Scientist: The target is the metal/formaldehyde-sensitive transcriptional repressor from Pseudomonadota.

Target sequence: MTHTIREKQKLINRVRRIRGQLEGVERMLEEEKGCAEVMQVIAGVRGAVNGLMAEVIEDHILMHVADGALPQKERDEGAGELVDVVRAYMK

Starting minibinder sequence: SPEENAAIIRAIEREQEGYEAELLRLAERLLDGKGEPTNEAATAEFMRTLRKLKAAQRRHFARDNQ

Modelled complex:
């Protein structure tokens, strides 16, 4: 088991930052800020979400695919889940 | 210069696209079921490529904030 409470909290902190960025976009729209300013924040949110996905994929591999202490069946199932995610999000 | 920065960002974006395509290809090899036990070599290659993608994402983020 390589996943810890600290690793979970790191991912949650990333989610919280993304939520804050989106709340900022909401306020900008309410204040009728210029389109360029809104688009800049949206581009940052997209990048933050992509980074979050890469971290989650890495954690999945460490916990469910590359852990030699796991039975082979569980590692095969983890690999199948990984492939499903990659096919859905890295086309 | 702005022109140089835009070219650097575009190159980083091409790197990301390349790593993502490679990750998809490597994942398909895992589905083939040819690796036993769990195809450790394919898993290691996937992890190395994922880390390259993460590094490219960090460089992209740094450039967007300049």
């Amino acid at each position: 088991m390589t996943h810890t409470i600290r690793e979970k909290q790191k991912l949650i902190n990333r989610v919280r930052r993304i939520r804050g960025q989106l709340e900022g976009v909401e306020r900008m729209l309410e204040e009728e800020k210029g389109c360029a300013e809104v688009m800049q924040v949206i581009a940052g949110v997209r990048g933050a979400v992509n980074g979050l996905m890469a971290e989650v994929i890495e954690d999945h591999i460490l916990m469910h695919v590359a852990d030699g202490a796991l039975p082979q069946k569980e590692r095969d199932e983890g690999a199948g889940e990984l492939v499903d995610v990659v096919r859905a999000y890295m086309k | 210069s702005p022109e140089e920065n835009a070219a650097i960002i575009r190159a980083i974006e091409r790197e990301q696209e390349g790593y993502e395509a490679e990750l998809l290809r490597l994942a398909e090899r895992l589905l083939d079921g040819k690796g036993e036990p769990t195809n450790e070599a394919a898993t290691a290659e996937f992890m190395r490529t994922l880390r390259k993608l993460k590094a490219a994402q960090r460089r992209h983020f740094a450039r967007d904030n300049q």

Colleague: Every structure and outcome here is computed rather than measured.

Scientist: The first step changes binder Leu23 to Arg and Leu24 to Phe, both in helix 1. What happens?

Colleague: Predicted binding is far weaker, so both leucines stay. Leu23 rests on target Met90, and Leu24 on target Val86 and Arg87. The variant cannot be placed reliably. Added charge or bulk may disturb this largely nonpolar patch, but the two effects are not separated.

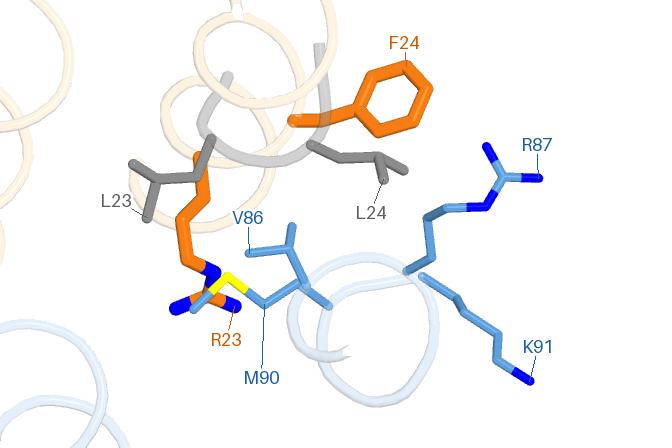
Binder Leu23 to Arg and Leu24 to Phe, overlaid on the earlier pose, with old side chains gray, new ones orange, and target Val86, Arg87, Met90 and Lys91 blue. Throughout, dashed lines are the polar contacts of just the one model drawn; some don't hold up in repeat predictions, and the text doesn't count them.

Scientist: What about binder Lys54 to Leu, in helix 2?

Colleague: Computed binding goes down sharply, and the baseline stands. Lys54 forms salt bridges with target Glu55 and Glu58. The variant's pose is uncertain, but leucine cannot pair with those acids, which probably explains the drop.

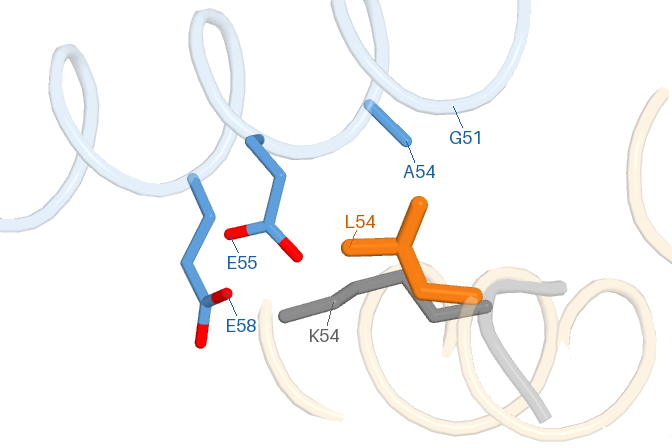
Binder Lys54 to Leu, overlaid on the earlier pose beside target Gly51, Ala54, Glu55 and Glu58.

Scientist: And Leu31 to Ile, in the binder's loop?

Colleague: Predicted affinity is about the same, so Leu31 remains. Either side chain lies against target Val83, which apparently accepts both shapes.

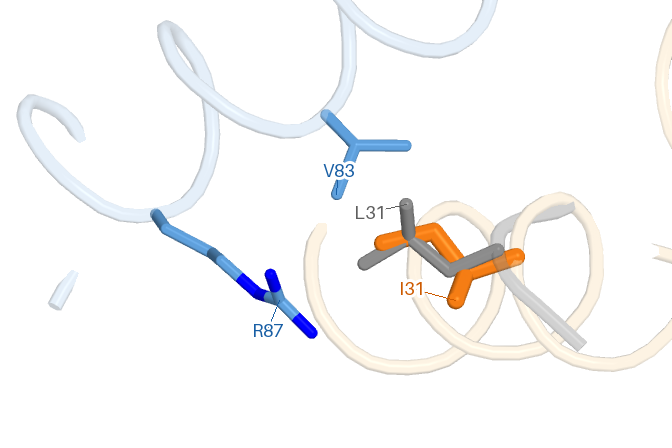
Binder Leu31 to Ile, near target Val83 and Arg87.

Scientist: The next step pairs binder Glu28 to Phe in helix 1 with Met47 to His in helix 2.

Colleague: Predicted affinity is much lower, and neither is kept. Glu28 has a salt bridge to target Arg87, while Met47 lies against target Glu58, Ile61 and Leu62. No dependable pose emerges for the variant. Losing the charge pair could matter, as could replacing flexible methionine with a polar ring.

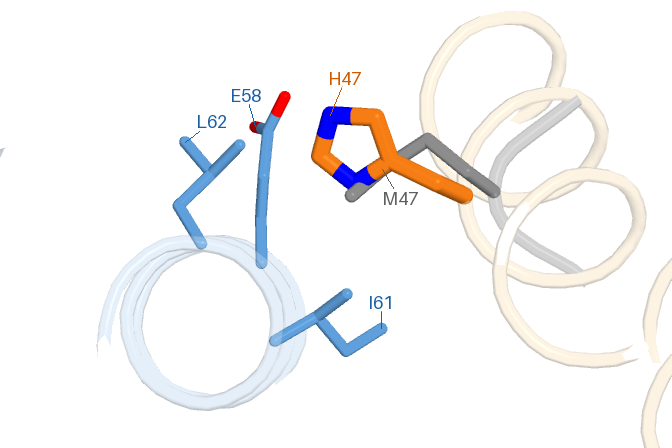
Binder Met47 to His, overlaid on the earlier pose beside target Glu58, Ile61 and Leu62.

Scientist: How do Pro37 to Thr and Thr38 to His fare in the binder's loop?

Colleague: Computed binding holds roughly level, leaving the baseline in place. Originally Pro37 touches target Gln72 and Thr38 hydrogen-bonds to it. Now Thr37 meets target Asp76, while His38 lies against target Arg75 and makes a backbone hydrogen bond with Asp76. Binder Leu30 also reaches target Leu82, and binder Glu40 pairs with Arg75. The new contacts seem to offer no net advantage.

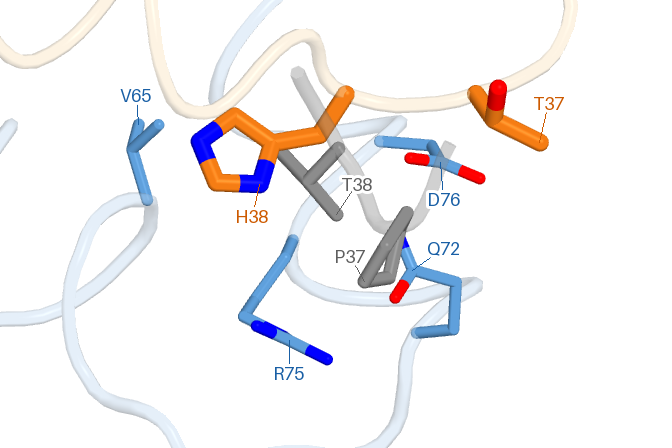
Binder Pro37 to Thr and Thr38 to His, near target Val65, Gln72, Arg75 and Asp76.

Scientist: What does binder Asn5 to Leu do, early in helix 1?

Colleague: Predicted binding is weaker, so Asn5 stays. It has no consistent contact with the target, and the variant's placement is uncertain, so contacts don't explain this result.

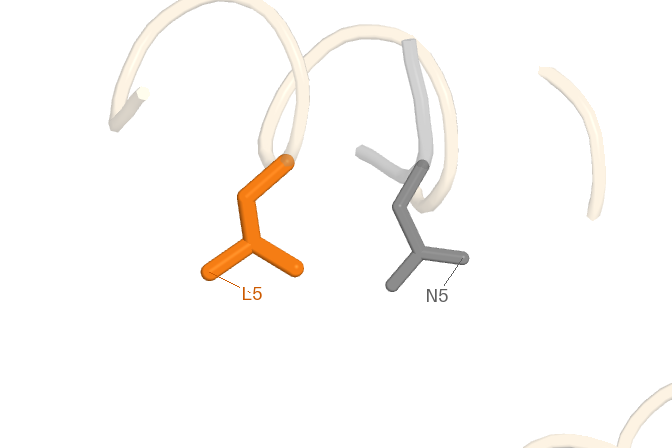
Binder Asn5 to Leu, overlaid on the earlier pose, with no target residue close enough to draw.

Scientist: Suppose the binder's loop takes Pro37 to Phe.

Colleague: Computed binding goes up, making this the baseline. Where proline meets only target Gln72, phenylalanine contacts target Val65, Arg75, Asp76 and Ala79, with backbone hydrogen bonds to Gln72 and Asp76. Binder Leu31 loses target Val83, and binder Thr38 loses its bond to Gln72. Binder Leu30 and Glu40 gain the same contacts as in the Thr37 and His38 variant, so the benefit more likely comes from the ring covering nonpolar surface.

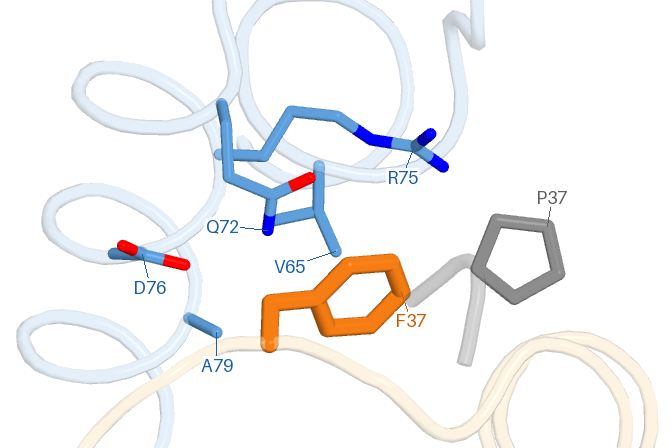
Binder Pro37 to Phe, with the old binder overlaid on the new pose, near target Val65, Gln72, Arg75, Asp76 and Ala79.

Scientist: Next is binder Thr43 to Leu, in helix 2.

Colleague: Predicted affinity is higher, and Leu43 is carried forward. Threonine only grazes target Ile61, Val65 and Ala66, whereas leucine settles against Val65 and Ala66. Its longer, nonpolar side chain probably fills that space better. Binder Leu30 also picks up target Val83.

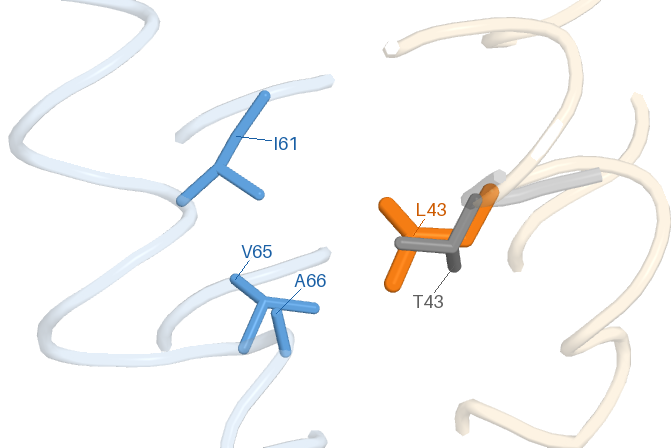
Binder Thr43 to Leu, near target Ile61, Val65 and Ala66.

Scientist: What about binder Glu20 to Leu with Phe46 to Leu, one in each helix?

Colleague: Predicted binding is much weaker, so both are dropped. Glu20 lies on target Met90, and Phe46 spans target Ile57, Ile61, Leu82 and Val86. Leucine may be too small to bridge that hydrophobic cluster, but the variant has no trustworthy pose and either substitution could be responsible.

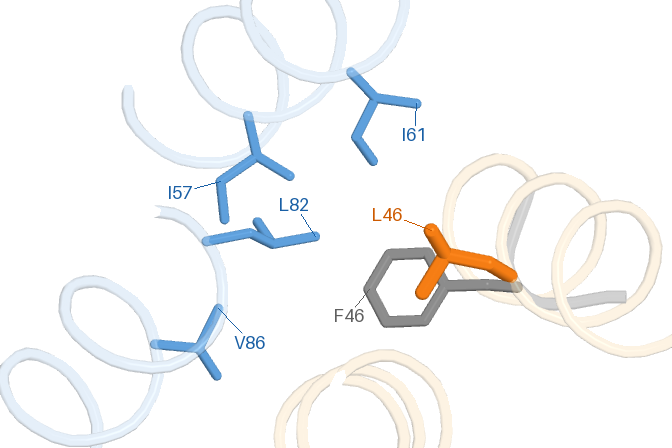
Binder Phe46 to Leu, near target Ile57, Ile61, Leu82 and Val86.

Scientist: And binder Glu28 to Asp?

Colleague: There is little change in predicted affinity, and Glu28 stays. The shorter acid keeps the salt bridge to target Arg87, suggesting some freedom in length here. Binder Met47 also regains contact with target Glu58.

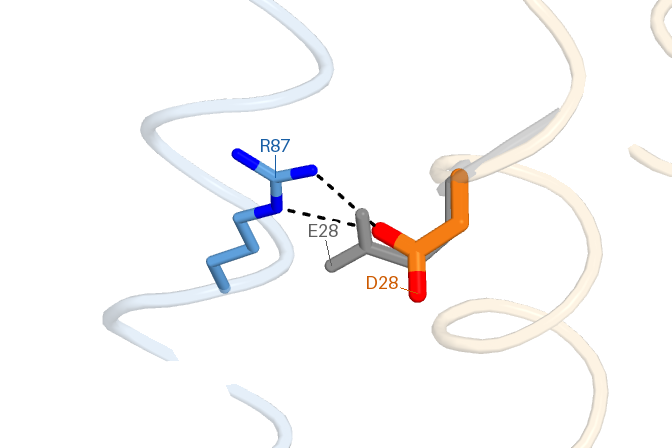
Binder Glu28 to Asp, beside target Arg87.

Scientist: Toward the end of binder helix 2, a step combines Phe61 to Gln and Asp64 to Met.

Colleague: Predicted binding is stronger, and both join the baseline. Neither old residue contacts the target consistently, but Gln61 rests on target Gly47 and Met64 on target Ala43. Such small target residues plausibly leave room for long, flexible side chains. Neither substitution can be credited alone.

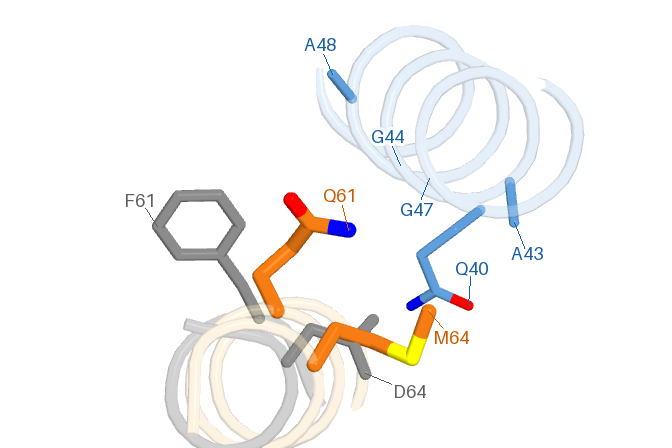
Binder Phe61 to Gln and Asp64 to Met, near target Gln40, Ala43, Gly44, Gly47 and Ala48.

Scientist: How does binder Leu24 to Tyr compare?

Colleague: Computed binding is essentially unchanged, so Leu24 remains. Tyrosine keeps target Val86 and Arg87 and also reaches Met90 and Lys91. Touching more residues need not improve the prediction.

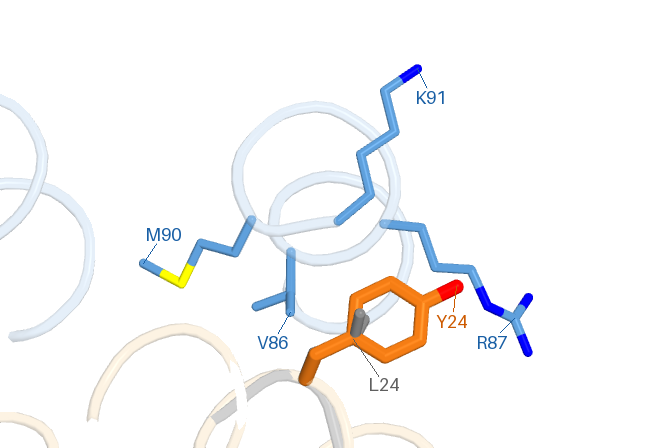
Binder Leu24 to Tyr, near target Val86, Arg87, Met90 and Lys91.

Scientist: What happens with binder Leu53 to Ala, in helix 2?

Colleague: Predicted affinity is lower, and Leu53 is retained. Leucine only brushes target Met90, and alanine makes no lasting contact. Elsewhere, binder Ile9, Glu13 and Gln16 gain target Ala43, Arg46 and Asn50 respectively, while binder Ala27, Gln57 and Gln61 lose target Val83, Asn50 and Gly47. That shift suggests Leu53 helps position the binder's helices.

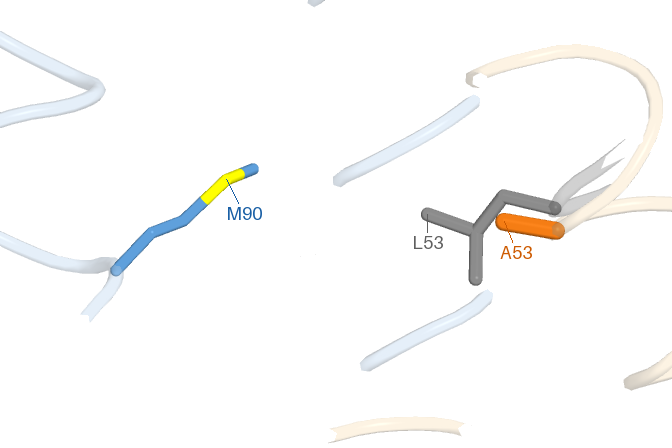
Binder Leu53 to Ala, near target Met90.

Scientist: And binder Phe46 to Gln together with Met47 to Ala?

Colleague: Computed binding goes down steeply, so the baseline holds. In it, Phe46 contacts target Ile61, Leu82 and Val86, and Met47 also meets Ile61. The variant cannot be positioned with confidence. Lost hydrophobic packing is a likely cause, though each substitution's share is unknown.

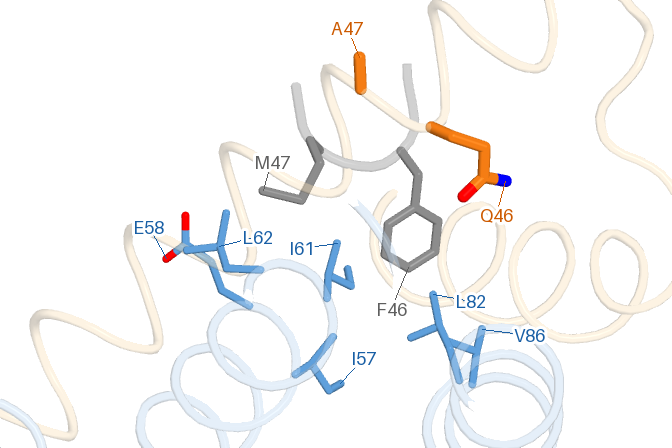
Binder Phe46 to Gln and Met47 to Ala, overlaid on the earlier pose beside target Ile57, Glu58, Ile61, Leu62, Leu82 and Val86.

Scientist: What if binder Leu24 to Tyr comes with Leu30 to Val, also in helix 1?

Colleague: Predicted binding is weaker, and neither is adopted. Tyr24 keeps target Val86 and Arg87 and adds Lys91. Leu30 sits against target Val83, but Val30 only skims target Ala79. Binder Ala27 loses Val83 too, while binder Met47 gains target Glu58. Since Tyr24 alone is neutral, valine's shorter reach is the likelier cause.

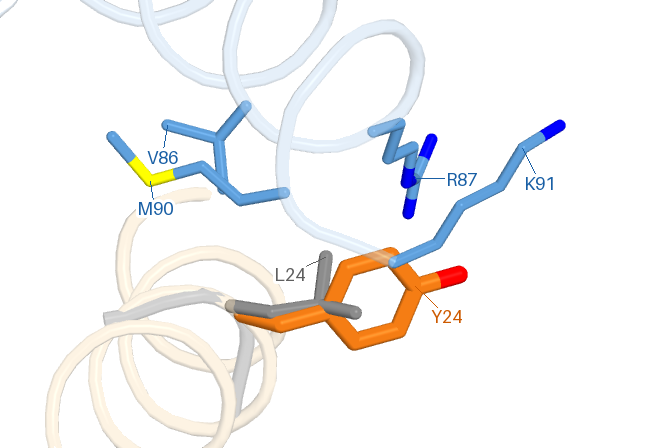
Binder Leu24 to Tyr in the paired variant, near target Val86, Arg87, Met90 and Lys91.

Scientist: And Phe37 to Arg, in the binder's loop?

Colleague: Predicted affinity is far lower, so Phe37 stays. Arginine touches only target Gln72, giving up the packing against Val65, Arg75 and Ala79 and the backbone hydrogen bonds. Binder Thr38 gains hydrogen bonds to target Asp76, but binder Ala27 loses target Val83. A positive side chain probably suits this partly nonpolar site beside Arg75 poorly.

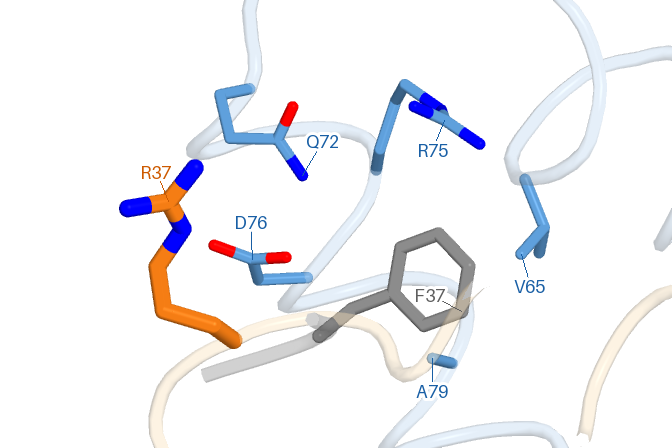
Binder Phe37 to Arg, near target Val65, Gln72, Arg75, Asp76 and Ala79.

Scientist: Which design is best overall?

Colleague: The binder carrying Pro37 to Phe, Thr43 to Leu, Phe61 to Gln and Asp64 to Met. Its predicted binding is far stronger than the start's, and its interface is modelled with confidence.

Final sequence: SPEENAAIIRAIEREQEGYEAELLRLAERLLDGKGEFTNEAALAEFMRTLRKLKAAQRRHQARMNQ

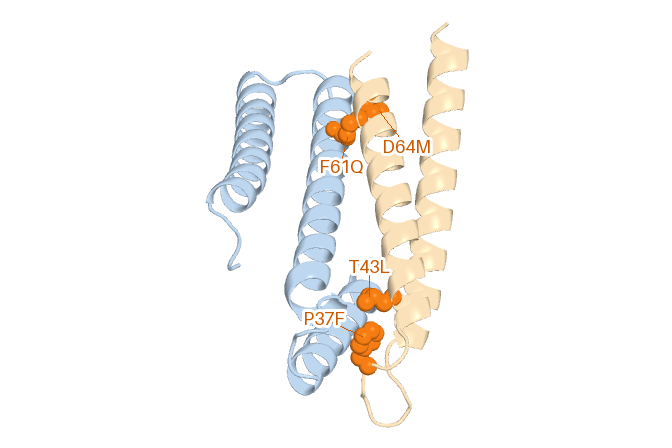
The final complex, with the target pale blue, the binder pale orange and side chains that differ from the start as orange spheres.

Scientist: So what does this target want from a binder?

Colleague: The predictions favor nonpolar coverage of its helices. That means an aromatic ring at binder position 37 against target Val65, Arg75 and Ala79, and leucine at binder position 43 against target Val65 and Ala66. Paired substitutions also support keeping binder Phe46 and Met47 around target Ile61, binder Leu30 on target Val83, and the long, uncharged binder Gln61 and Met64 over target Gly47 and Ala43.

Around that packing, they favor matched charges: binder Lys54 with target Glu55 and Glu58 and, less certainly, either acid at binder position 28 with target Arg87. The binder tolerates tyrosine at 24 and isoleucine at 31. The predictions argue against arginine at 37, leucine at 54, or shrinking 46 and 47 together. They also favor keeping binder Asn5 and Leu53, even though these make little or no contact with the target.